The target is an NmrA-like domain-containing protein.

Target sequence: MIAVTGATGNVGRALVGRLAAAGRPVRAVSRNPEGAALPPGVEVARPESAGLFDGASKLFLHVQAAEGRIGAVLDAARAAGVRHVVLLSSGIIQEGADETHPIHVTHARAEQLVRDSGLEWTFLRPNAFSVNALQWAGQIRAGDTVRGPFADAVSAPIHEDDIAAVAERALLDDGHIGAAHRLTGPEAVTHAGQIAAIGRALGRDLTYVEVQGEEAEAAFLPHVPKEAVRALLKSFAAMVGTEPEITSTVEEITGRPARTFAAWAEDHRADFAA

Starting binder: SVEEKKELVKQTVRELRKSGLANPVANSFLDGDNPEADFRYLVAAVAGIFEEQGLLTLEEVKEILK

This is the structural model for those sequences.
């Protein structure tokens, strides 16, 4: 049996669906199991359940903000007989990274705890998640204009189902033990390009309006002191003009091209509709 | 104080989420299913930005994220 943590989150839900469709026994671990349409016959448990990993041979582990819980989860999984953990980590882990960055510290510690756990492991290191575009949904439901920073900031957004597809292969196939897979979407997309793609999926002409000037940005963030707004702007400006890393790892592992952001927008039409 | 700075970070996250501007600070997956964990993730991301830009020392970031 395969235990999946975060099973009602975007990646976890897609992974449970894939494993169930493959006829594999799955225990879906979630804090809100009623909140998701999990496949029929999938066993559901809360994170605090007694014997949570009983009968599990493999674990899909989502990194959480609470670093101390990763160690306890790994100890419980090993004690129950789990042999292999696939960790959803982050692409922030790379050569030359600022190791003092709090997000780097979080993921590096999780990876180290997994390395030290006595379990076989695989790390998934995705970057630039397409689902983060859902943060614009409120503006898109309210009108045809999305206001945000730096229209030309570029990423290679990855579809959550492609992350789940790689996780499925890592759990079911040989050859992934000790691997760290860097995962990206297939193409560079600007913020403006993401909004245009969502617009096309909805049959609407959406416009990304770049927040410019301290006064306009202060009006947009009215309860944030000006020095904090300036810090955010300087950080966002540093991301403009940098070409994103694009890997072929999704295709290499799954045998099909990674899904585009346009395809993600089509899949998520309902999330942007009134 | 460190407590005032912690509240500044939290308020910045609240305003970014409310306005739909949190996307550039979300360097990793936001779960959506666990809003409290997503909030803590964004607090860490904003604290990192503030440290890089001189609003926080590294020591203050560590204290805020305890």
């Amino acid at each position: 049996m395969i235990a999946v943590t975060g099973a009602t989150g975007n990646v976890g839900r897609a992974l449970v669906g894939r494993l169930a469709a493959a006829g594999r026994p799955v225990r879906a671990v979630s804090r809100n199991p009623e909140g998701a349409a999990l496949p029929p016959g999938v066993e559901v448990a809360r994170p605090e359940s007694a014997g949570l990993f009983d009968g599990a041979s493999k674990l899909f582990l989502h990194v959480q903000a609470a670093e101390g819980r990763i160690g306890a989860v790994l100890d419980a999984a090993r004690a129950a007989g789990v042999r292999h953990v696939v960790l959803l980590s982050s692409g922030i882990i790379q050569e030359g990274a600022d190791e003092t960055h709090p997000i780097h510290v979080t993921h590096a510690r999780a990876e180290q705890l997994v390395r030290d756990s006595g379990l076989e492991w695989t790390f998934l290191r995705p970057n630039a998640f397409s689902v983060n575009a859902l943060q614009w949904a409120g503006q898109i439901r309210a009108g045809d204009t999305v206001r945000g920073p730096f229209a030309d900031a570029v990423s290679a957004p990855i579809h959550e189902d492609d992350i789940a597809a790689v996780a499925e292969r890592a759990l079911l196939d040989d050859g992934h033990i000790g691997a760290a897979h860097r995962l990206t979407g297939p193409e560079a997309v600007t913020h403006a390009g993401q909004i245009a793609a969502i617009g096309r999926a909805l049959g609407r002409d959406l416009t990304y309006v770049e927040v410019q000037g301290e006064e306009a940005e202060a009006a947009f963030l009215p309860h944030v002191p000006k020095e904090a707004v300036r810090a955010l702007l300087k950080s966002f400006a540093a991301m403009v003009g940098t070409e994103p890393e694009i890997t072929s790892t999704v295709e290499e592992i799954t045998g099909r091209p990674a899904r585009t952001f346009a395809a993600w927008a089509e899949d998520h039409r309902a999330d942007f509709a009134a | 104080s460190v407590e005032e700075k912690k509240e500044l970070v939290k308020q910045t996250v609240r305003e970014l989420r409310k306005s739909g501007l949190a996307n550039p600070v979300a360097n990793s997956f936001l779960d959506g299913d666990n809003p409290e964990a997503d909030f803590r993730y964004l607090v860490a991301a904003v604290a990192g930005i503030f440290e890089e830009q001189g609003l926080l020392t590294l020591e203050e970031v560590k204290e805020i994220l305890k």

All structures and binding effects described here are predicted by computation, and none has been measured.

What happens with lysine in place of the binder's Leu21 and glutamate in place of its Phe29?

Result: Predicted binding is much weaker, and the variant has no reliable pose. Leu21, in helix 2, lay against the target's Gly148, Pro149, Phe220 and Leu221, while the loop residue Phe29 met target His62 and Phe129. Putting charges into these largely nonpolar surroundings is probably costly.

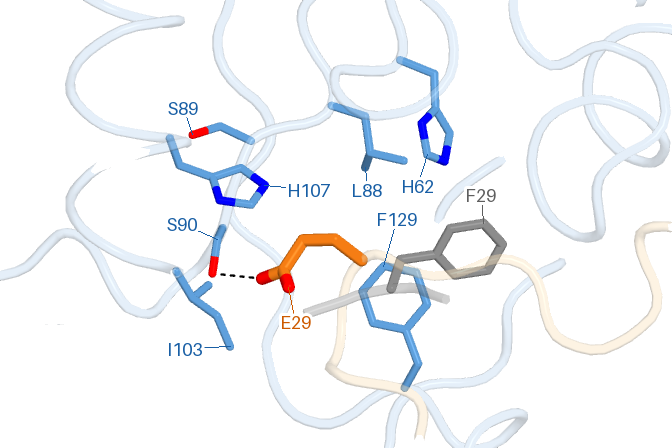
Glutamate in place of Phe29 near target His62, Leu88 and Phe129, with the old side chain gray, the new one orange and target residues blue. Each close-up shows one of several predicted models, with close polar atoms joined by dashes; some don't hold up in repeat predictions, and the text doesn't count them.

How does the binder fare with aspartate in place of Ala22 and isoleucine in place of Leu55?

Result: The pair is expected to reduce affinity sharply, leaving the binding position uncertain. Ala22 in helix 2 only grazed target Gln135, whereas Leu55, in a loop, rested on target Glu227, Ala228 and Ala231. Isoleucine branches nearer the backbone and may fit that surface poorly, though the new charge could also be responsible.

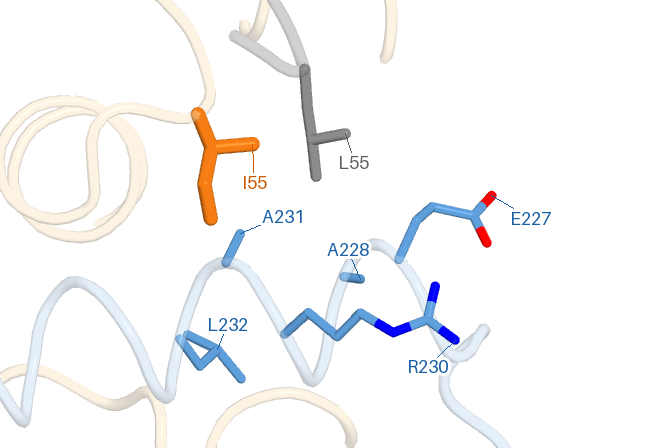
Isoleucine in place of Leu55, overlaid on the earlier pose, near target Glu227, Ala228 and Ala231.

What about serine in place of the binder's Leu30 and glutamine in place of its Tyr41?

Result: The modelled interaction gets much weaker. Loop residue 30 is only marginally in contact either way. In helix 3, however, Tyr41 leaned on target Ile103, and glutamine merely brushes Ile103 and Gln64. Losing the broad aromatic face is a plausible cause.

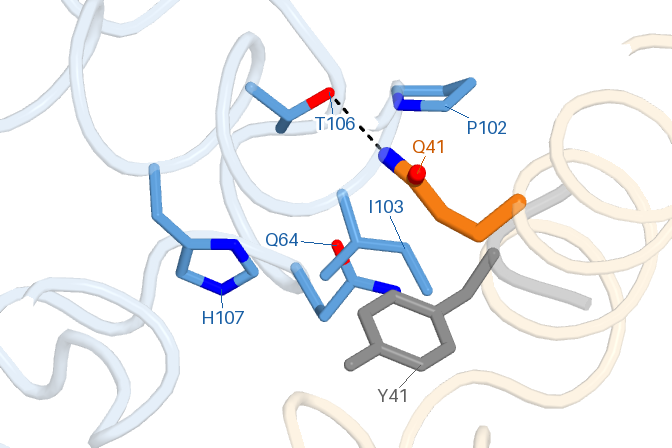
Glutamine in place of Tyr41 beside target Gln64, Ile103 and His107.

What follows from leucine in place of Tyr41 and valine in place of Ile49, both in binder helix 3?

Result: Predicted binding is weaker. Position 41 exchanges target Ile103 for Gln64 and Thr106, while position 49 keeps target Leu232 but trades Ser235 for Ala231. Binder Asn34 gains a hydrogen bond to the backbone of target Gln64, but binder Leu58 loses target Thr100. The smaller side chains may seat the helix differently.

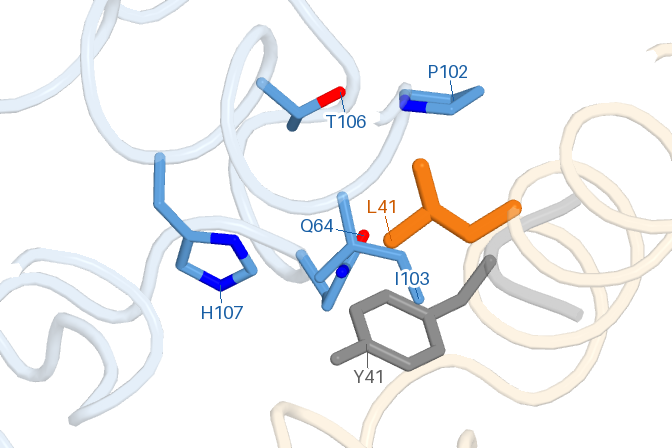
Leucine in place of Tyr41 among target Gln64, Ile103 and Thr106.

How does the binder respond to proline in place of Ser19 and leucine in place of Phe29?

Result: A large drop in affinity is predicted, with no dependable pose. Ser19 touched target Phe220 and hydrogen-bonded through its backbone to target Gln139. Proline lacks an amide hydrogen and could distort helix 1, while leucine cannot present a flat ring to target His62 and Phe129.

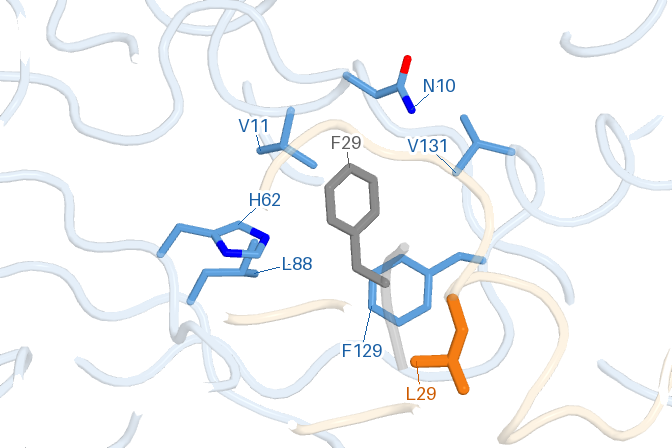
Leucine in place of Phe29, overlaid on the earlier pose, near target His62, Leu88 and Phe129.

What is the effect of phenylalanine in place of the binder's Leu8 and valine in place of its Leu65?

Result: Predicted binding is far weaker, and the model cannot place the variant with confidence. Each leucine lay on a target proline: Leu8 in helix 1 on Pro225, and Leu65 in helix 4 on Pro102. Both replacements are nonpolar, which suggests that size and shape matter in at least one of these spots.

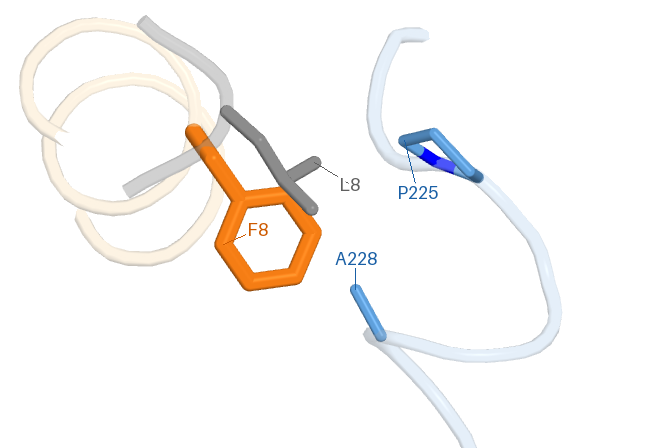
Phenylalanine in place of Leu8, overlaid on the earlier pose, beside target Pro225 and Ala228.

What comes of arginine in place of the binder's Glu52 and lysine in place of its Leu55?

Result: These changes are expected to reduce affinity greatly, and no clear pose emerges. Glu52 in helix 3 only skimmed target His101 and Ser235. Lysine might seem a partner for target Glu227, but it gives up leucine's compact nonpolar contact with target Ala228 and Ala231. The charge reversal at position 52 may also contribute.

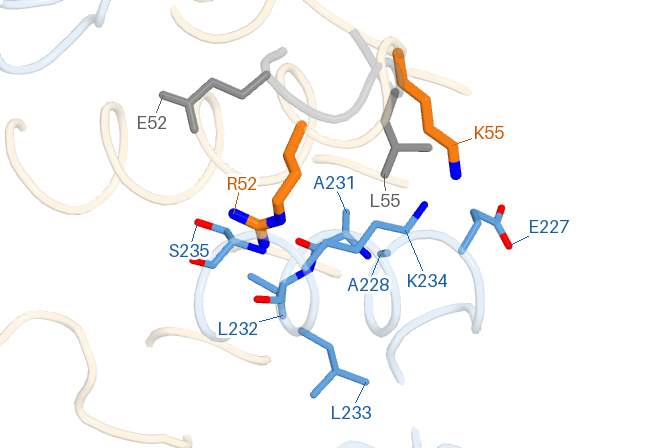
Lysine in place of Leu55 and arginine in place of Glu52, overlaid on the earlier pose, near target Glu227, Ala231 and Ser235.

What happens in the binder's central loop with tryptophan in place of Phe29 and isoleucine in place of Leu30?

Result: Predicted binding is about the same, so the starting binder remains the current lead. Tryptophan keeps target His62 but loses Phe129. The backbone of Ile30 hydrogen-bonds to target Asn10, and binder Tyr41 reaches target His107. Given the earlier glutamate and leucine variants, position 29 seems to suit an aromatic ring.

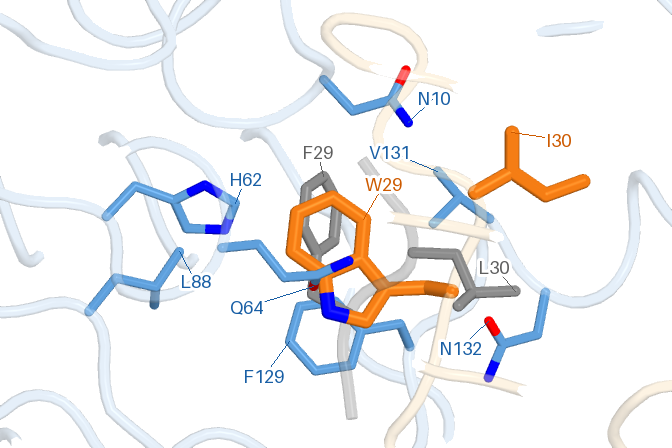
Tryptophan in place of Phe29 and isoleucine in place of Leu30 near target Asn10, His62 and Phe129.

And with asparagine in place of Ser28 and serine in place of Asp33 in that loop?

Result: The modelled interaction becomes far weaker and its geometry unreliable. Ser28 made only glancing contact with target Phe129 and Asn132, while Asp33 hydrogen-bonded to target Thr8. Serine may be too short to hold that bond, or asparagine may crowd the loop.

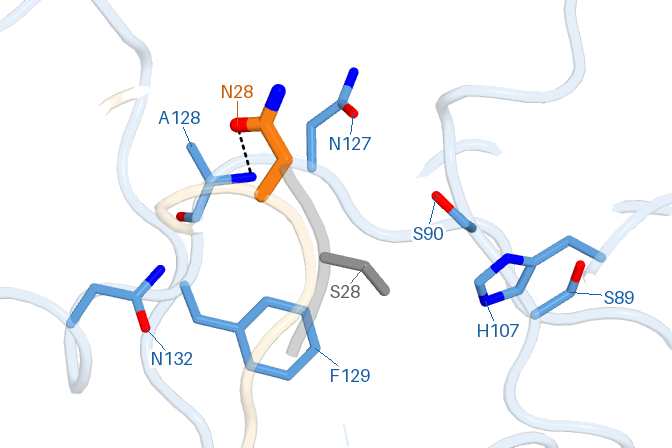
Asparagine in place of Ser28 near target Asn127, Phe129 and Asn132.

How does the binder do with methionine in place of Arg17 and glutamate in place of Asp33?

Result: The pair is expected to enhance affinity, and both changes enter the current lead. Glu33 still touches target Thr8, but now hydrogen-bonds to target Ser30 and the backbone of Arg31, which its extra length probably brings within reach. Binder Asn27 also meets target Phe129. Position 17 in helix 1 has no consistent target contact before or after, although an indirect contribution remains possible.

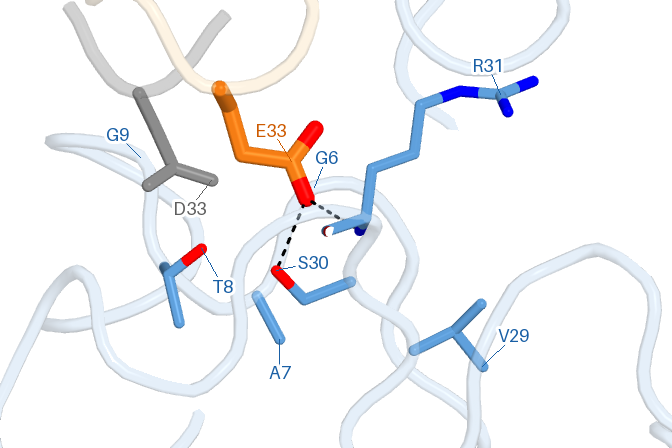
Glutamate in place of Asp33 beside target Thr8, Ser30 and Arg31.

What does the current lead make of isoleucine in place of Ser19 and histidine in place of Tyr41?

Result: Predicted binding falls steeply. Ile19 sits more closely on target Phe220 and Leu221, and its backbone bonds to target Gln139, but binder Leu21 loses Leu221. His41 keeps target Gln64 and Ile103 yet lacks the hydrogen bond to target His107 that tyrosine makes in the current lead. Binder Glu33 also loses its bond to target Arg31, so the gains may come at the expense of more useful contacts.

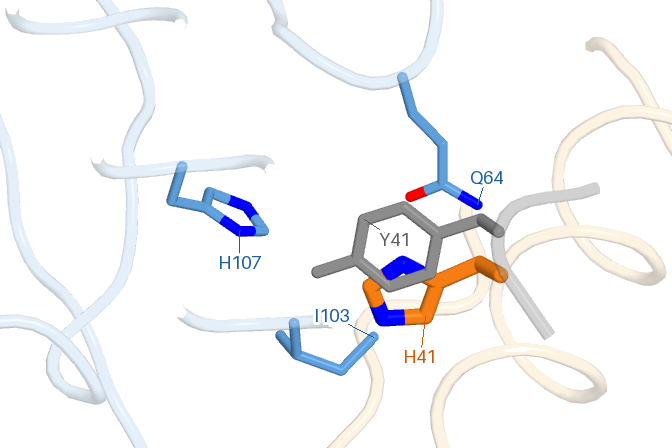
Histidine in place of Tyr41 with target Gln64, Ile103 and His107.

What about glutamate in place of the binder's Leu8 and arginine in place of its Tyr41?

Result: Affinity is expected to be much lower, and no trustworthy pose is found. Leu8 covered target Pro225 and Ala228, a nonpolar patch with little to offer a carboxylate. Arginine is long and can donate hydrogen bonds, but probably cannot copy the fit of tyrosine's ring against target Ile103.

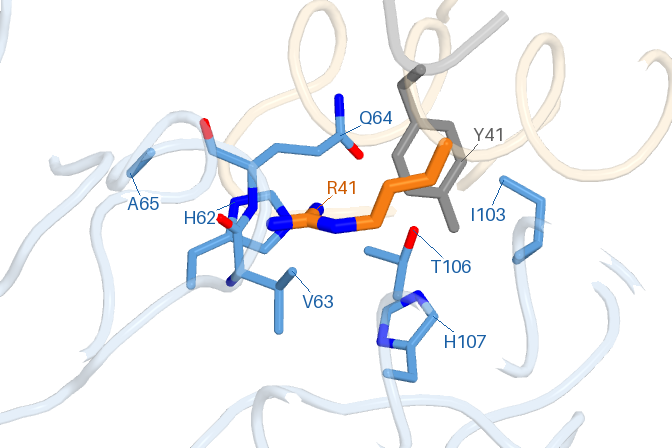
Arginine in place of Tyr41, overlaid on the earlier pose, near target Gln64, Ile103 and His107.

What is the outcome with arginine in place of the binder's Glu15 and asparagine in place of its Asp31?

Result: The modelled interaction gets much weaker. Glu15 in helix 1 lay along target His223 and Val224; arginine keeps His223, meets Phe220 and bonds to the backbone of Ala219. In the loop, Asn31 gains backbone hydrogen bonds with target Asn10 and contact with His62. These gains do not explain the decline, but binder Gln11, Thr12 and Leu16 lose contacts with target His223, Val224 and Leu221, respectively, suggesting that helix 1 shifts.

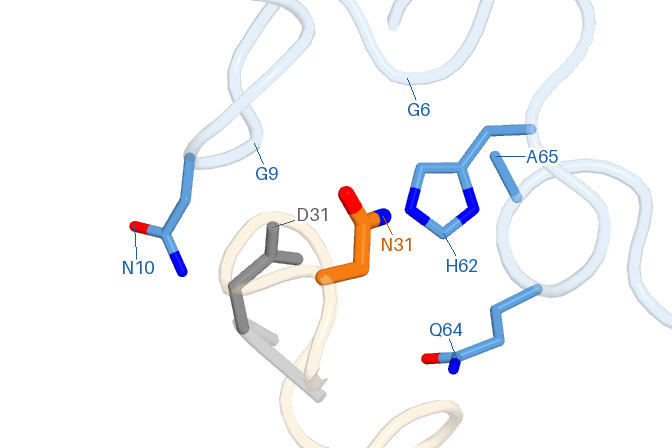
Asparagine in place of Asp31 near target Gly9, Asn10 and His62.

How does the binder behave with histidine in place of Gln11 and glutamine in place of Asn23?

Result: Predicted binding is stronger, and the current lead takes on both changes. In helix 1, His11 preserves the hydrogen bond to the backbone of target His223 and adds contact with Val224. Position 23 in helix 2 still only brushes target Asn132. Elsewhere, binder Glu33 settles against target Arg31, while binder Asn34 loses a bond to target Glu67. Histidine's ring is a plausible source of the gain, though it is not tested alone.

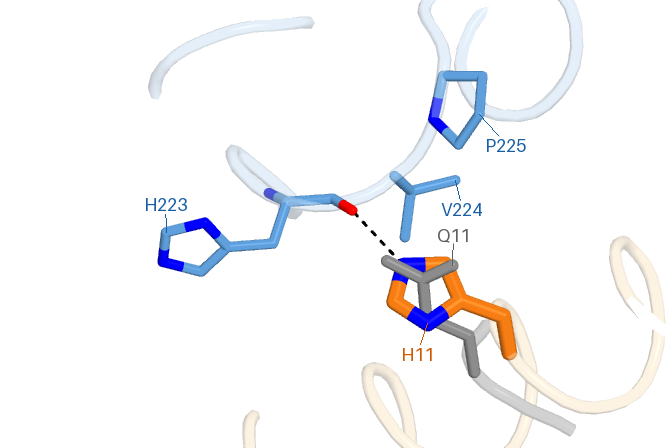
Histidine in place of Gln11 beside target His223, Val224 and Pro225.

What do lysine in place of Asp38 and methionine in place of Phe50 do in binder helix 3?

Result: They are expected to reduce affinity heavily, and the pose becomes uncertain. Asp38 scarcely reached target Gln64, but Phe50 spanned target Ala228, Ala231 and Leu232. Flexible methionine may cover that patch less well than a rigid ring, and the charge reversal could add to the cost.

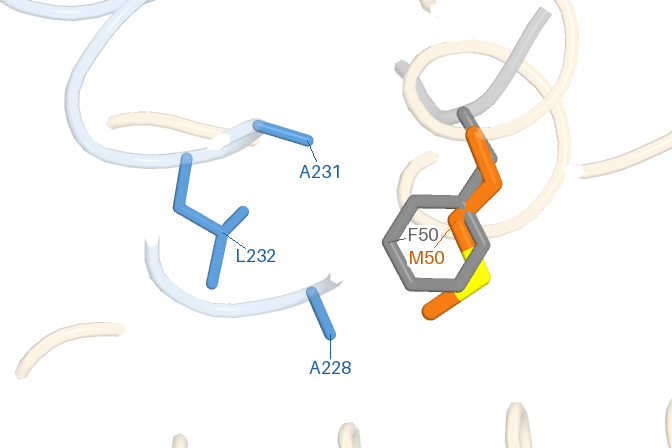
Methionine in place of Phe50 near target Ala228, Ala231 and Leu232.

What happens with leucine in place of the binder's Asn27 and isoleucine in place of its Val61?

Result: The modelled interaction gets weaker. The loop residue Asn27 hydrogen-bonded to target Asn132 and the backbones of Asn127 and Phe129. Leucine's side chain cannot do so and rests on target His101 instead, while binder Ser28 also loses a bond to Asn132. Position 61 in helix 4 stays on target Pro102, so the broken polar network is the likelier cause.

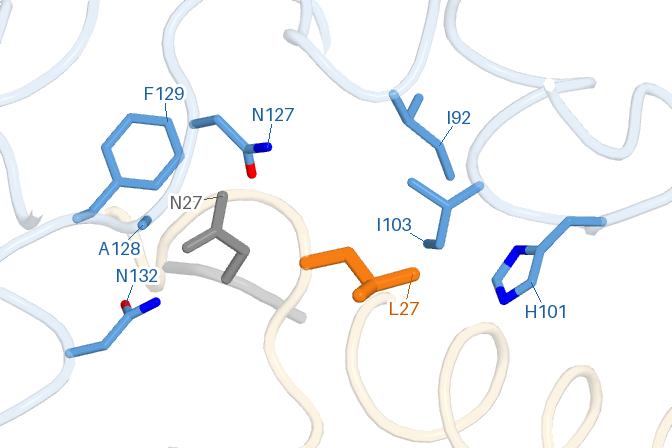
Leucine in place of Asn27 among target His101, Asn127, Phe129 and Asn132.

How does the binder fare with glutamate in place of Pro24 and glycine in place of Ala37?

Result: Predicted binding is weaker. Pro24 in helix 2 touched target Gln135, whereas glutamate reaches target Pro149 and Phe236 and hydrogen-bonds to His191. In helix 3, Ala37 touched target Glu67 and bonded through its backbone to Gln64, but glycine hardly meets either. Binder Leu8, Thr12 and Glu15 also lose contacts. Both changes add backbone flexibility, which may outweigh the new bond.

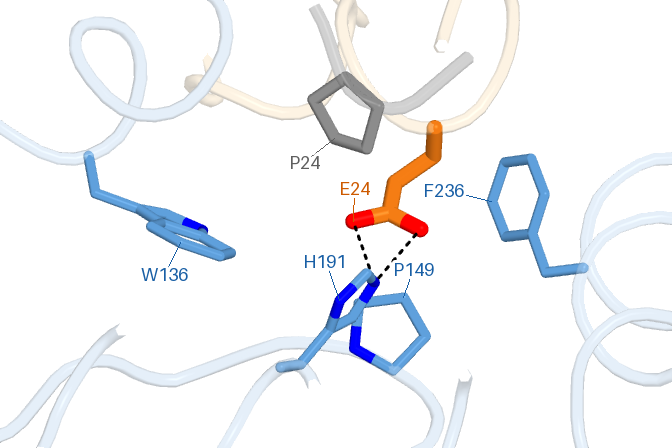
Glutamate in place of Pro24, with the old binder overlaid on the new pose, near target Pro149, His191 and Phe236.

The best design overall carries histidine in place of Gln11, methionine in place of Arg17, glutamine in place of Asn23 and glutamate in place of Asp33. Its interface is confidently modelled, and its predicted binding is much stronger than the starting binder's.

Final binder: SVEEKKELVKHTVRELMKSGLAQPVANSFLDGENPEADFRYLVAAVAGIFEEQGLLTLEEVKEILK

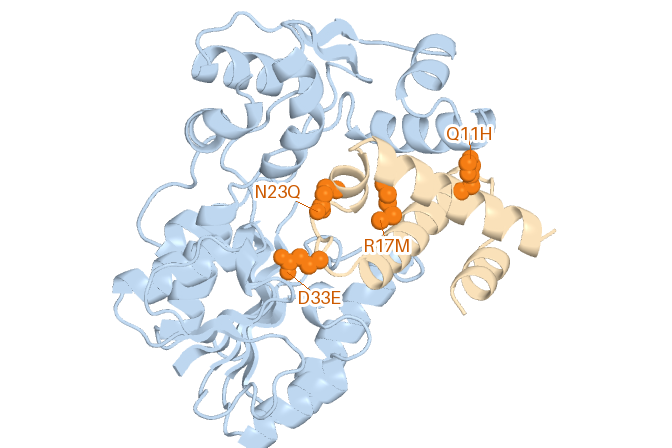
The whole final complex, with the target pale blue, the binder pale orange and side chains that differ from the start as orange spheres.

What does this target want from a binder? Every variant changes a pair of residues, so preferences at single positions are inferences. The predictions favor nonpolar cover for the target's stretch from Phe220 to Leu232, supplied by binder Leu8, Leu16, Leu21, Ile49, Phe50 and Leu55, with His11 adding a ring and a hydrogen bond. They also favor an aromatic residue at binder position 29, by target Phe129, and tyrosine at 41, where it lies on target Ile103 and bonds to His107. Binder Val61 and Leu65 cover target Pro102.

In the binder's central loop, the predictions favor polar side chains of the right reach: Asn27 and Ser28 for the region around target Asn132, and glutamate at 33 for target Thr8, Ser30 and Arg31. They argue against charges at binder positions 8, 21, 29 and 55, against replacing Tyr41 or shrinking the nonpolar anchors, against proline at 19 or glycine at 37, and against new contacts that displace established ones.